The binder covers a largely helical surface of a LuxR family transcriptional regulator, extending onto neighbouring loops and strand residues. Hydrophobic side chains lie there among polar and charged ones.

Target sequence: MNRRKELQEQYKEIKIEAGIYEVRNLPEQKVWVTSTPNLRTINGSLFSLEMGSFIHRELQADWTRLGKDQFEVNILEVLKPLENPYERIKDKLQDKEEEWIERFRSEGMNLYLPLQKNTSV

The binder is a nanobody of 119 residues, with this starting sequence: QLQLQESGPGLVKPSETLSLTCTVSGGSVNDFRYTNGWIRQPPGKGLEWIGHIFYFGAKLYEPSLENRVTISVDTSKNQFSLKLSSVTAADTAVYYCARDEDEGVIEHRGQGTLVTVSS

Computed backbone of the complex, before any changes:
């Protein structure tokens, strides 16, 4: 077994964390709030925004027009492991995302629309 | 080709701050496609995740270390760093800087540097 394979096997114990994050348009004070089962995927979302291929069309348009330096990306909450064996992480993430959206809305923040999670039009 | 190299003191006294730097060569420390981080291996144990820093400055740390650890980036020197405060003998380990290319898969890791916490 080579050195790289040995390292990857040990690395399997590295923890993946779910959470809620924001992408903030600074000049327009407009915030996109979203969730992910794996916070490391934020970098992939930023890569998609830089390449012009991000699924959130309004955010992509603003990112392309204003440039990455006009945005902040912050992690809002890291989720604790689920205590209830009948609860799914996806459902908890959606609940927490809605809590953060409502919190920002009650503070009068301008928000991007959430992504639609299903195919209903 | 991308290379990572750890540097810093190999001996730290109890209660002091362990400070390490990772120098990136053959690539940019400031690359949004990758996450830069630190892991360690205590004597006779497996790898332990310490934390990582995203391109946009957010940081995630192992919860048990969260109140003692700081990871930062110096883009002018193409480096990122680890500070771990209030060290004890339990912090003795080989420390590695690392860069994830895919979902949690380490593609590049430094050679490692032994840091011993001792009087």

At the outset, the nanobody's CDR1 loop meets target Asn43 and Phe47, CDR2 covers a hydrophobic patch that includes target Ile42, Leu46, Val73 and Ile75, and CDR3 reaches target Tyr11 and Arg40. All structures and binding outcomes here are computed, not measured. Each variant carries substitutions in the binder and is compared with the parent, the best design so far.

## Variant 1

Once Tyr55 to Asp and Gly104 to Asp are made, binding is expected to fall far below the parent's. In the parent, Tyr55 hydrogen bonds to target Lys68, and Gly104 grazes target Tyr11 and Arg40. The variant cannot be placed reliably on the target, and the effects of its two new charges cannot be separated.

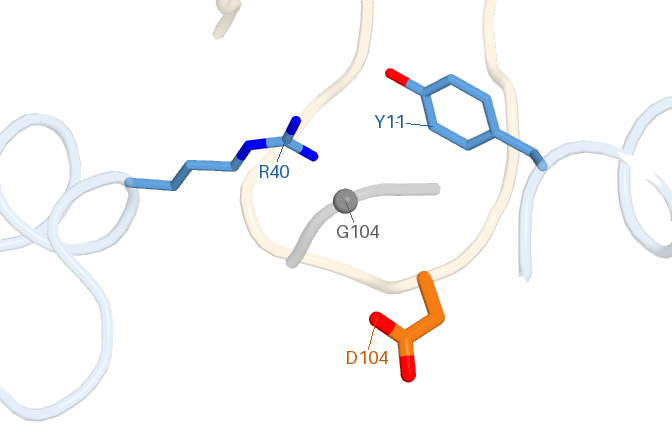
Gly104 to Asp, laid onto the parent's pose, with the old residue gray, the new one orange, and target Tyr11 and Arg40 blue. These views use one predicted model apiece and draw its polar contacts as dashes; a bond that most other predictions lack is treated as absent in the text.

## Variant 2

The Asp100 to Trp variant seems, in prediction, to bind far less strongly than the parent. Asp100, in CDR3, forms a salt bridge with target Arg40 and hydrogen bonds to target Tyr11. Tryptophan removes the charge and adds bulk, either of which could explain why no dependable complex emerges.

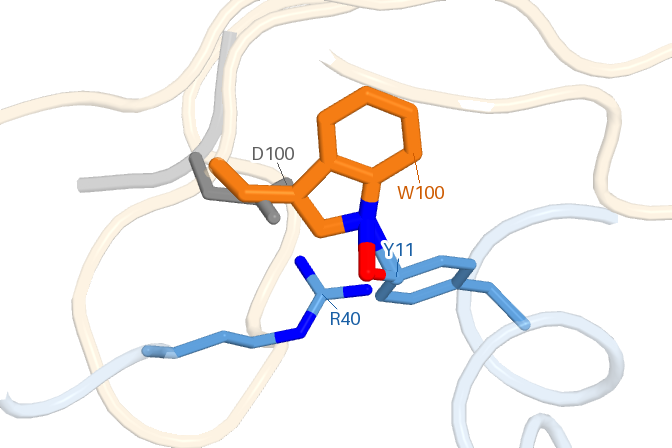
Asp100 to Trp beside target Tyr11 and Arg40.

## Variant 3

From what the model says, Arg33 to Asn with Asp100 to Phe likely diminishes binding greatly. Arg33, in CDR1, only brushes target Asn43, while position 100 again loses the acid that pairs with target Arg40. The binding mode becomes uncertain. The missing acid is a plausible cause, though both substitutions may contribute.

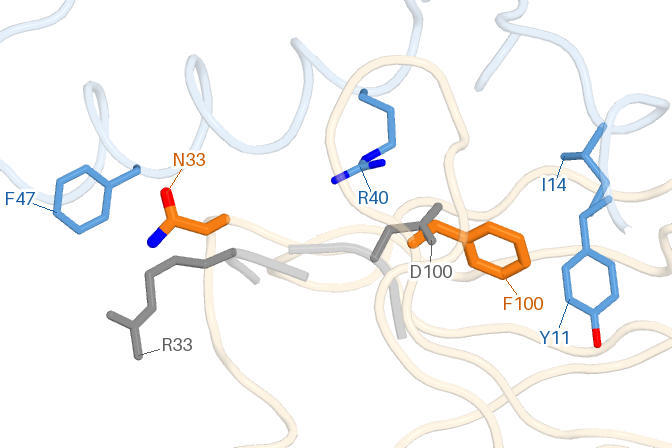
Asp100 to Phe and Arg33 to Asn, with target Tyr11, Ile14, Arg40 and Phe47.

## Variant 4

Note that Phe56 to Trp improves predicted affinity. This CDR2 phenylalanine rests against target Ile42, Leu46 and Val73. Tryptophan keeps those contacts and adds target Asn43 and Ile75, so its larger ring probably covers the patch more fully. Binder Phe32 and Tyr55 also gain contacts with target Asn43, although some packing against target Gln10 and Tyr11 is lost. Trp56 is carried forward.

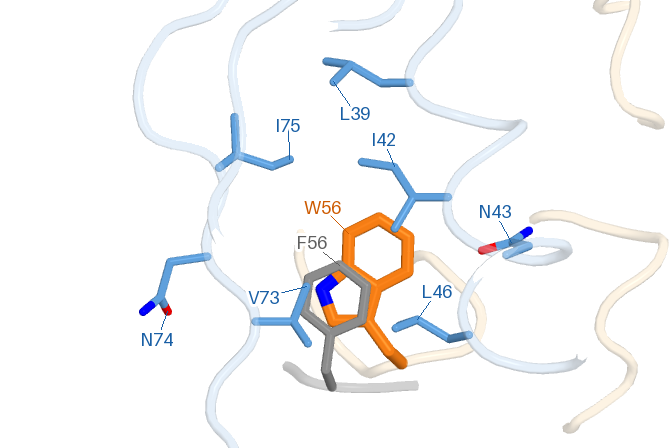
Phe56 to Trp among target Ile42, Asn43, Leu46, Val73 and Ile75.

## Variant 5

Binding after Phe32 to Asn is predicted to be sharply reduced. Phe32, in CDR1, lies against target Phe47 and Asn43 and has a backbone hydrogen bond to the latter. With asparagine, no reliable placement is found, which suggests that a small polar amide cannot replace contact between aromatic rings.

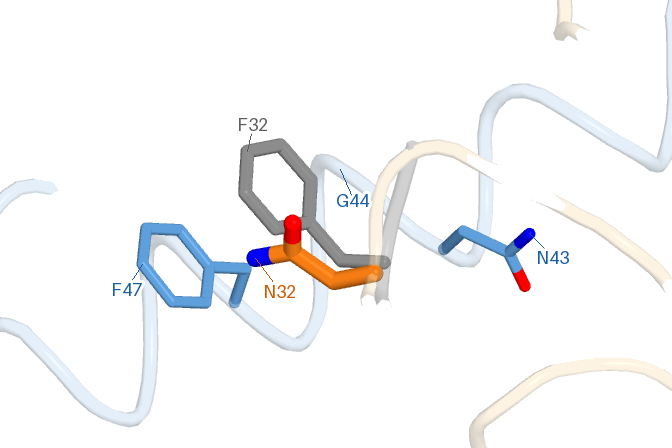
Phe32 to Asn, laid onto the parent's pose, near target Asn43, Gly44 and Phe47.

## Variant 6

Once Asp102 to Asn and Glu107 to Asp are introduced, binding is expected to decrease steeply. Both sit in CDR3, where Asp102 has a backbone hydrogen bond with target Asn38 and Glu107 has no lasting target contact. The variant's position is unresolved. Losing a negative charge near target Arg40 may matter, but the contacts do not establish this.

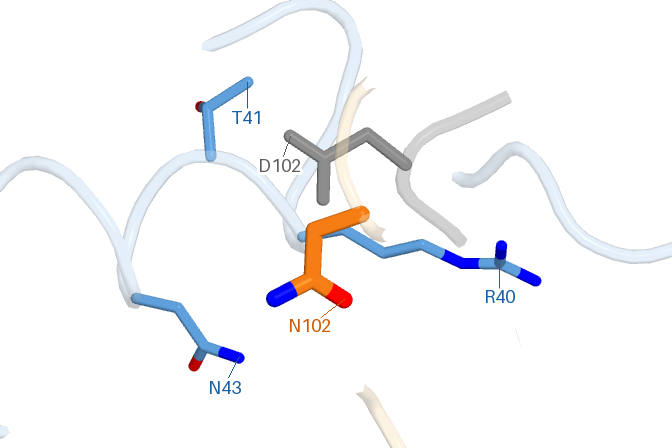
Asp102 to Asn near target Arg40, Thr41 and Asn43.

## Variant 7

With Phe32 to Tyr and Glu107 to Asp, the modelled variant seems to bind about as strongly as the parent. Tyr32 preserves the contact with target Phe47 and the backbone bond to target Asn43, while Asp107 remains unengaged. Binder His52 gains a hydrogen bond to target Glu17, but the parent stays. Since Asp107 is tolerated here, Asp102 to Asn is the likelier cause of the previous loss.

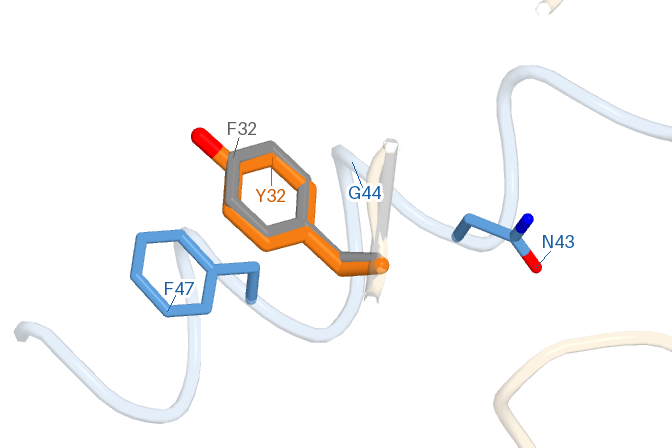
Phe32 to Tyr beside target Asn43, Gly44 and Phe47.

## Variant 8

According to the model, Trp56 to Tyr likely diminishes binding severely. Tryptophan spans the patch around target Leu46 and Ile75, whereas tyrosine yields no trustworthy complex. Phenylalanine did sit on this patch, so the difficulty may be burying tyrosine's hydroxyl among hydrophobic side chains.

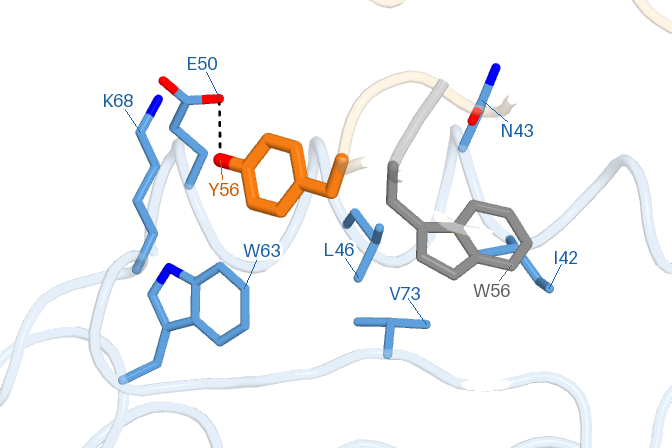
Trp56 to Tyr, with target Ile42, Leu46, Glu50, Trp63, Lys68 and Val73.

## Variant 9

Note that Trp56 to Val greatly weakens predicted affinity. Again the binder has no well-defined placement. Valine is hydrophobic, but probably too short to reach across target Ile42, Leu46 and Val73 as a ring does.

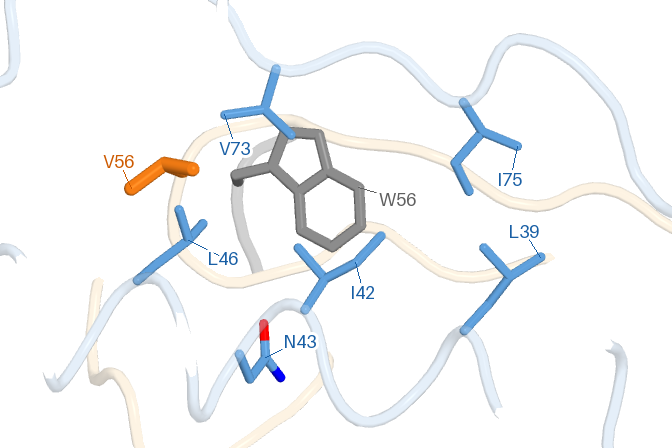
Trp56 to Val facing target Ile42, Leu46, Val73 and Ile75.

## Variant 10

Binding after Asp100 to Glu is predicted to improve. Glutamate retains the salt bridge with target Arg40 and also lies against target Ile14. Its extra methylene apparently adds reach and nonpolar contact without sacrificing charge. Binder Asp102 now touches target Arg40, and binder His52 hydrogen bonds to target Glu17. Glu100 joins Trp56 in the parent.

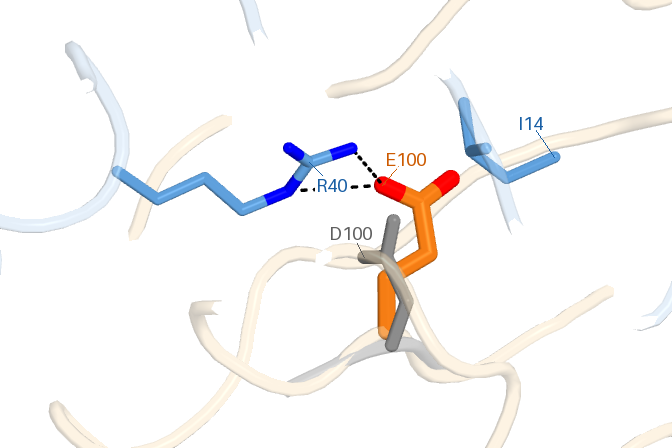
Asp100 to Glu with target Ile14 and Arg40.

## Variant 11

Once Phe32 to Tyr is made on its own, binding is expected to decrease relative to the parent. The ring still meets target Phe47, but packing against target Asn43 gives way to a backbone hydrogen bond, and binder His52 gains a hydrogen bond to target Arg40. These exchanges do not clearly explain the decline.

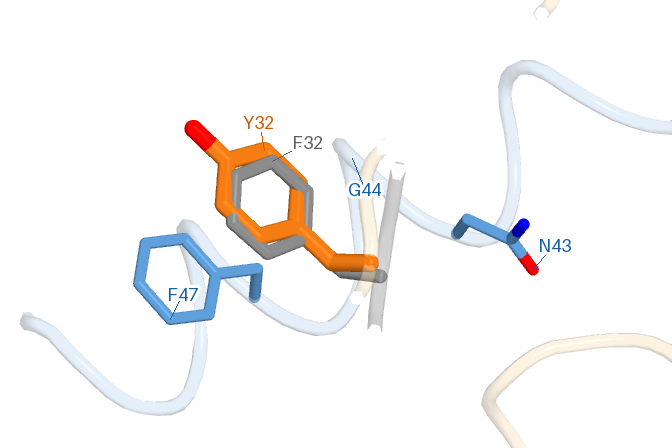
Phe32 to Tyr near target Asn43, Gly44 and Phe47.

## Variant 12

The Glu100 to Tyr variant seems, as modelled, to bind far less strongly than the parent. Tyrosine merely skims target Arg40, losing both the salt bridge and the contact with target Ile14. New packing elsewhere, on target Thr41 and Leu7, does not compensate. Every aromatic tried here accompanies a large loss, suggesting that the position needs an acid.

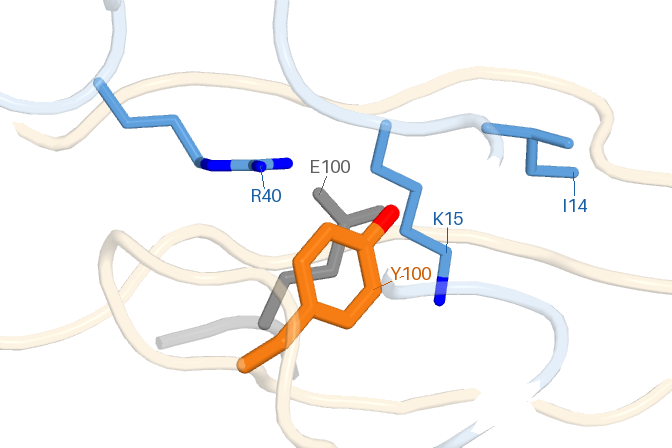
Glu100 to Tyr beside target Ile14, Lys15 and Arg40.

## Variant 13

From what the model says, Leu60 to Lys with Gly104 to Glu likely diminishes binding greatly. Leu60, in CDR2, nestles against target Glu17, Ile75 and Val78, and Gly104 bonds backbone to backbone with target Ile14. The variant finds no convincing fit. Lysine may put charge on a mostly nonpolar spot, or glutamate may crowd the paired backbones.

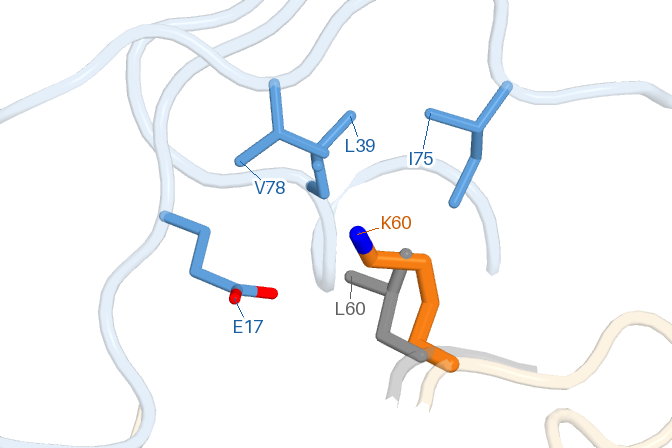
Leu60 to Lys among target Glu17, Leu39, Ile75 and Val78.

## Variant 14

Note that Phe32 to Tyr with Val105 to Arg improves predicted affinity. Tyr32 stays against target Phe47 but leaves target Asn43, and binder framework residue Trp49 gains a backbone hydrogen bond to target Tyr11. In CDR3, Arg105 makes only glancing contact with target Lys12 and Glu13, as valine did.

Tyr32 alone fares worse on this same parent, so the gain points to Arg105, at least in this pairing. Attraction to target Glu13 is possible, though no salt bridge appears. Both substitutions are carried forward.

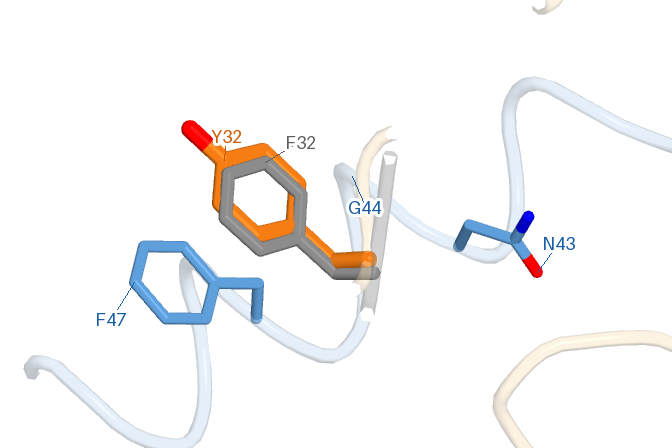
Phe32 to Tyr with target Asn43, Gly44 and Phe47.

## Variant 15

Binding after Gly104 to Asp and Arg105 to Tyr is predicted to be much reduced. The parent's Gly104 pairs with the backbone of target Ile14, and its Arg105 lies loosely by target Lys12 and Glu13. The variant cannot be positioned with confidence. Each variant with an acid at 104 fares badly, perhaps for lack of room, but none isolates that substitution.

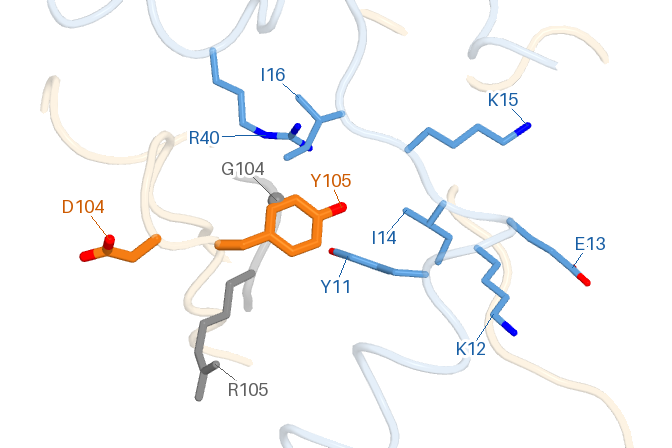
Arg105 to Tyr and Gly104 to Asp, with target Tyr11 through Ile16 and Arg40.

## Variant 16

Once Ser28 to Pro and Trp56 to Phe are made, binding is expected to stay level with the parent's. Position 28, in CDR1, has no stable target contact either way, and Phe56 meets the same hydrophobic residues as tryptophan. Binder Ala58 gains contact with target Ile75, while binder Trp49 loses its bond to target Tyr11. Tryptophan's earlier advantage may depend on context or be offset by the proline. The parent is retained.

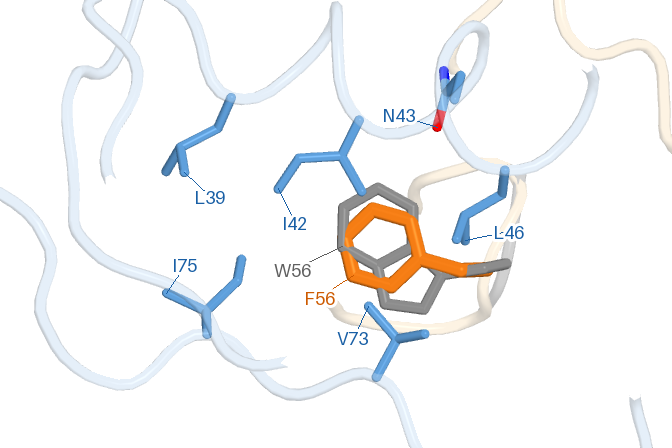
Trp56 to Phe among target Ile42, Leu46, Val73 and Ile75.

## What the predictions favor

The best design overall is variant 14, with Tyr32, Trp56, Glu100 and Arg105. Its modelled interface is confident, and it is predicted to bind far better than the start.

Final sequence: QLQLQESGPGLVKPSETLSLTCTVSGGSVNDYRYTNGWIRQPPGKGLEWIGHIFYWGAKLYEPSLENRVTISVDTSKNQFSLKLSSVTAADTAVYYCAREEDEGRIEHRGQGTLVTVSS

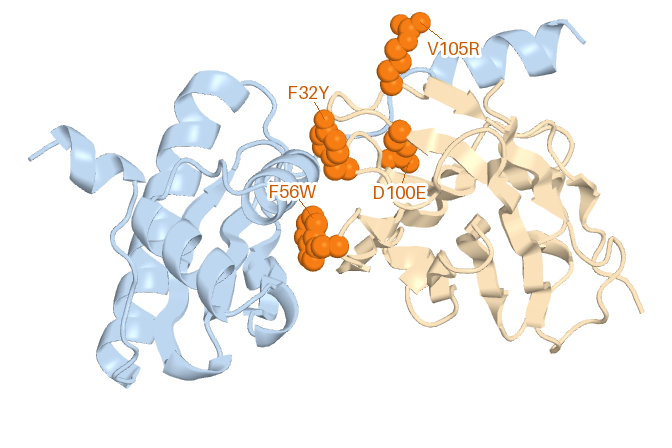
The final complex, with the target pale blue, the binder pale orange, and side chains that differ from the start as orange spheres.

The predictions favor an acid at binder position 100 to pair with target Arg40, preferably glutamate, which also reaches target Ile14. At binder position 56 they favor a large hydrophobic ring, tryptophan or in some settings phenylalanine, over target Ile42, Leu46, Val73 and Ile75. Binder position 32 calls for an aromatic ring against target Phe47, with no advantage shown for tyrosine itself.

Paired substitutions give more tentative support to the binder's Arg105, Leu60, Asp102 and Gly104. The binder choices to avoid are aromatics at 100, valine or tyrosine at 56, asparagine at 32 and probably acids at 104, where the two backbones meet.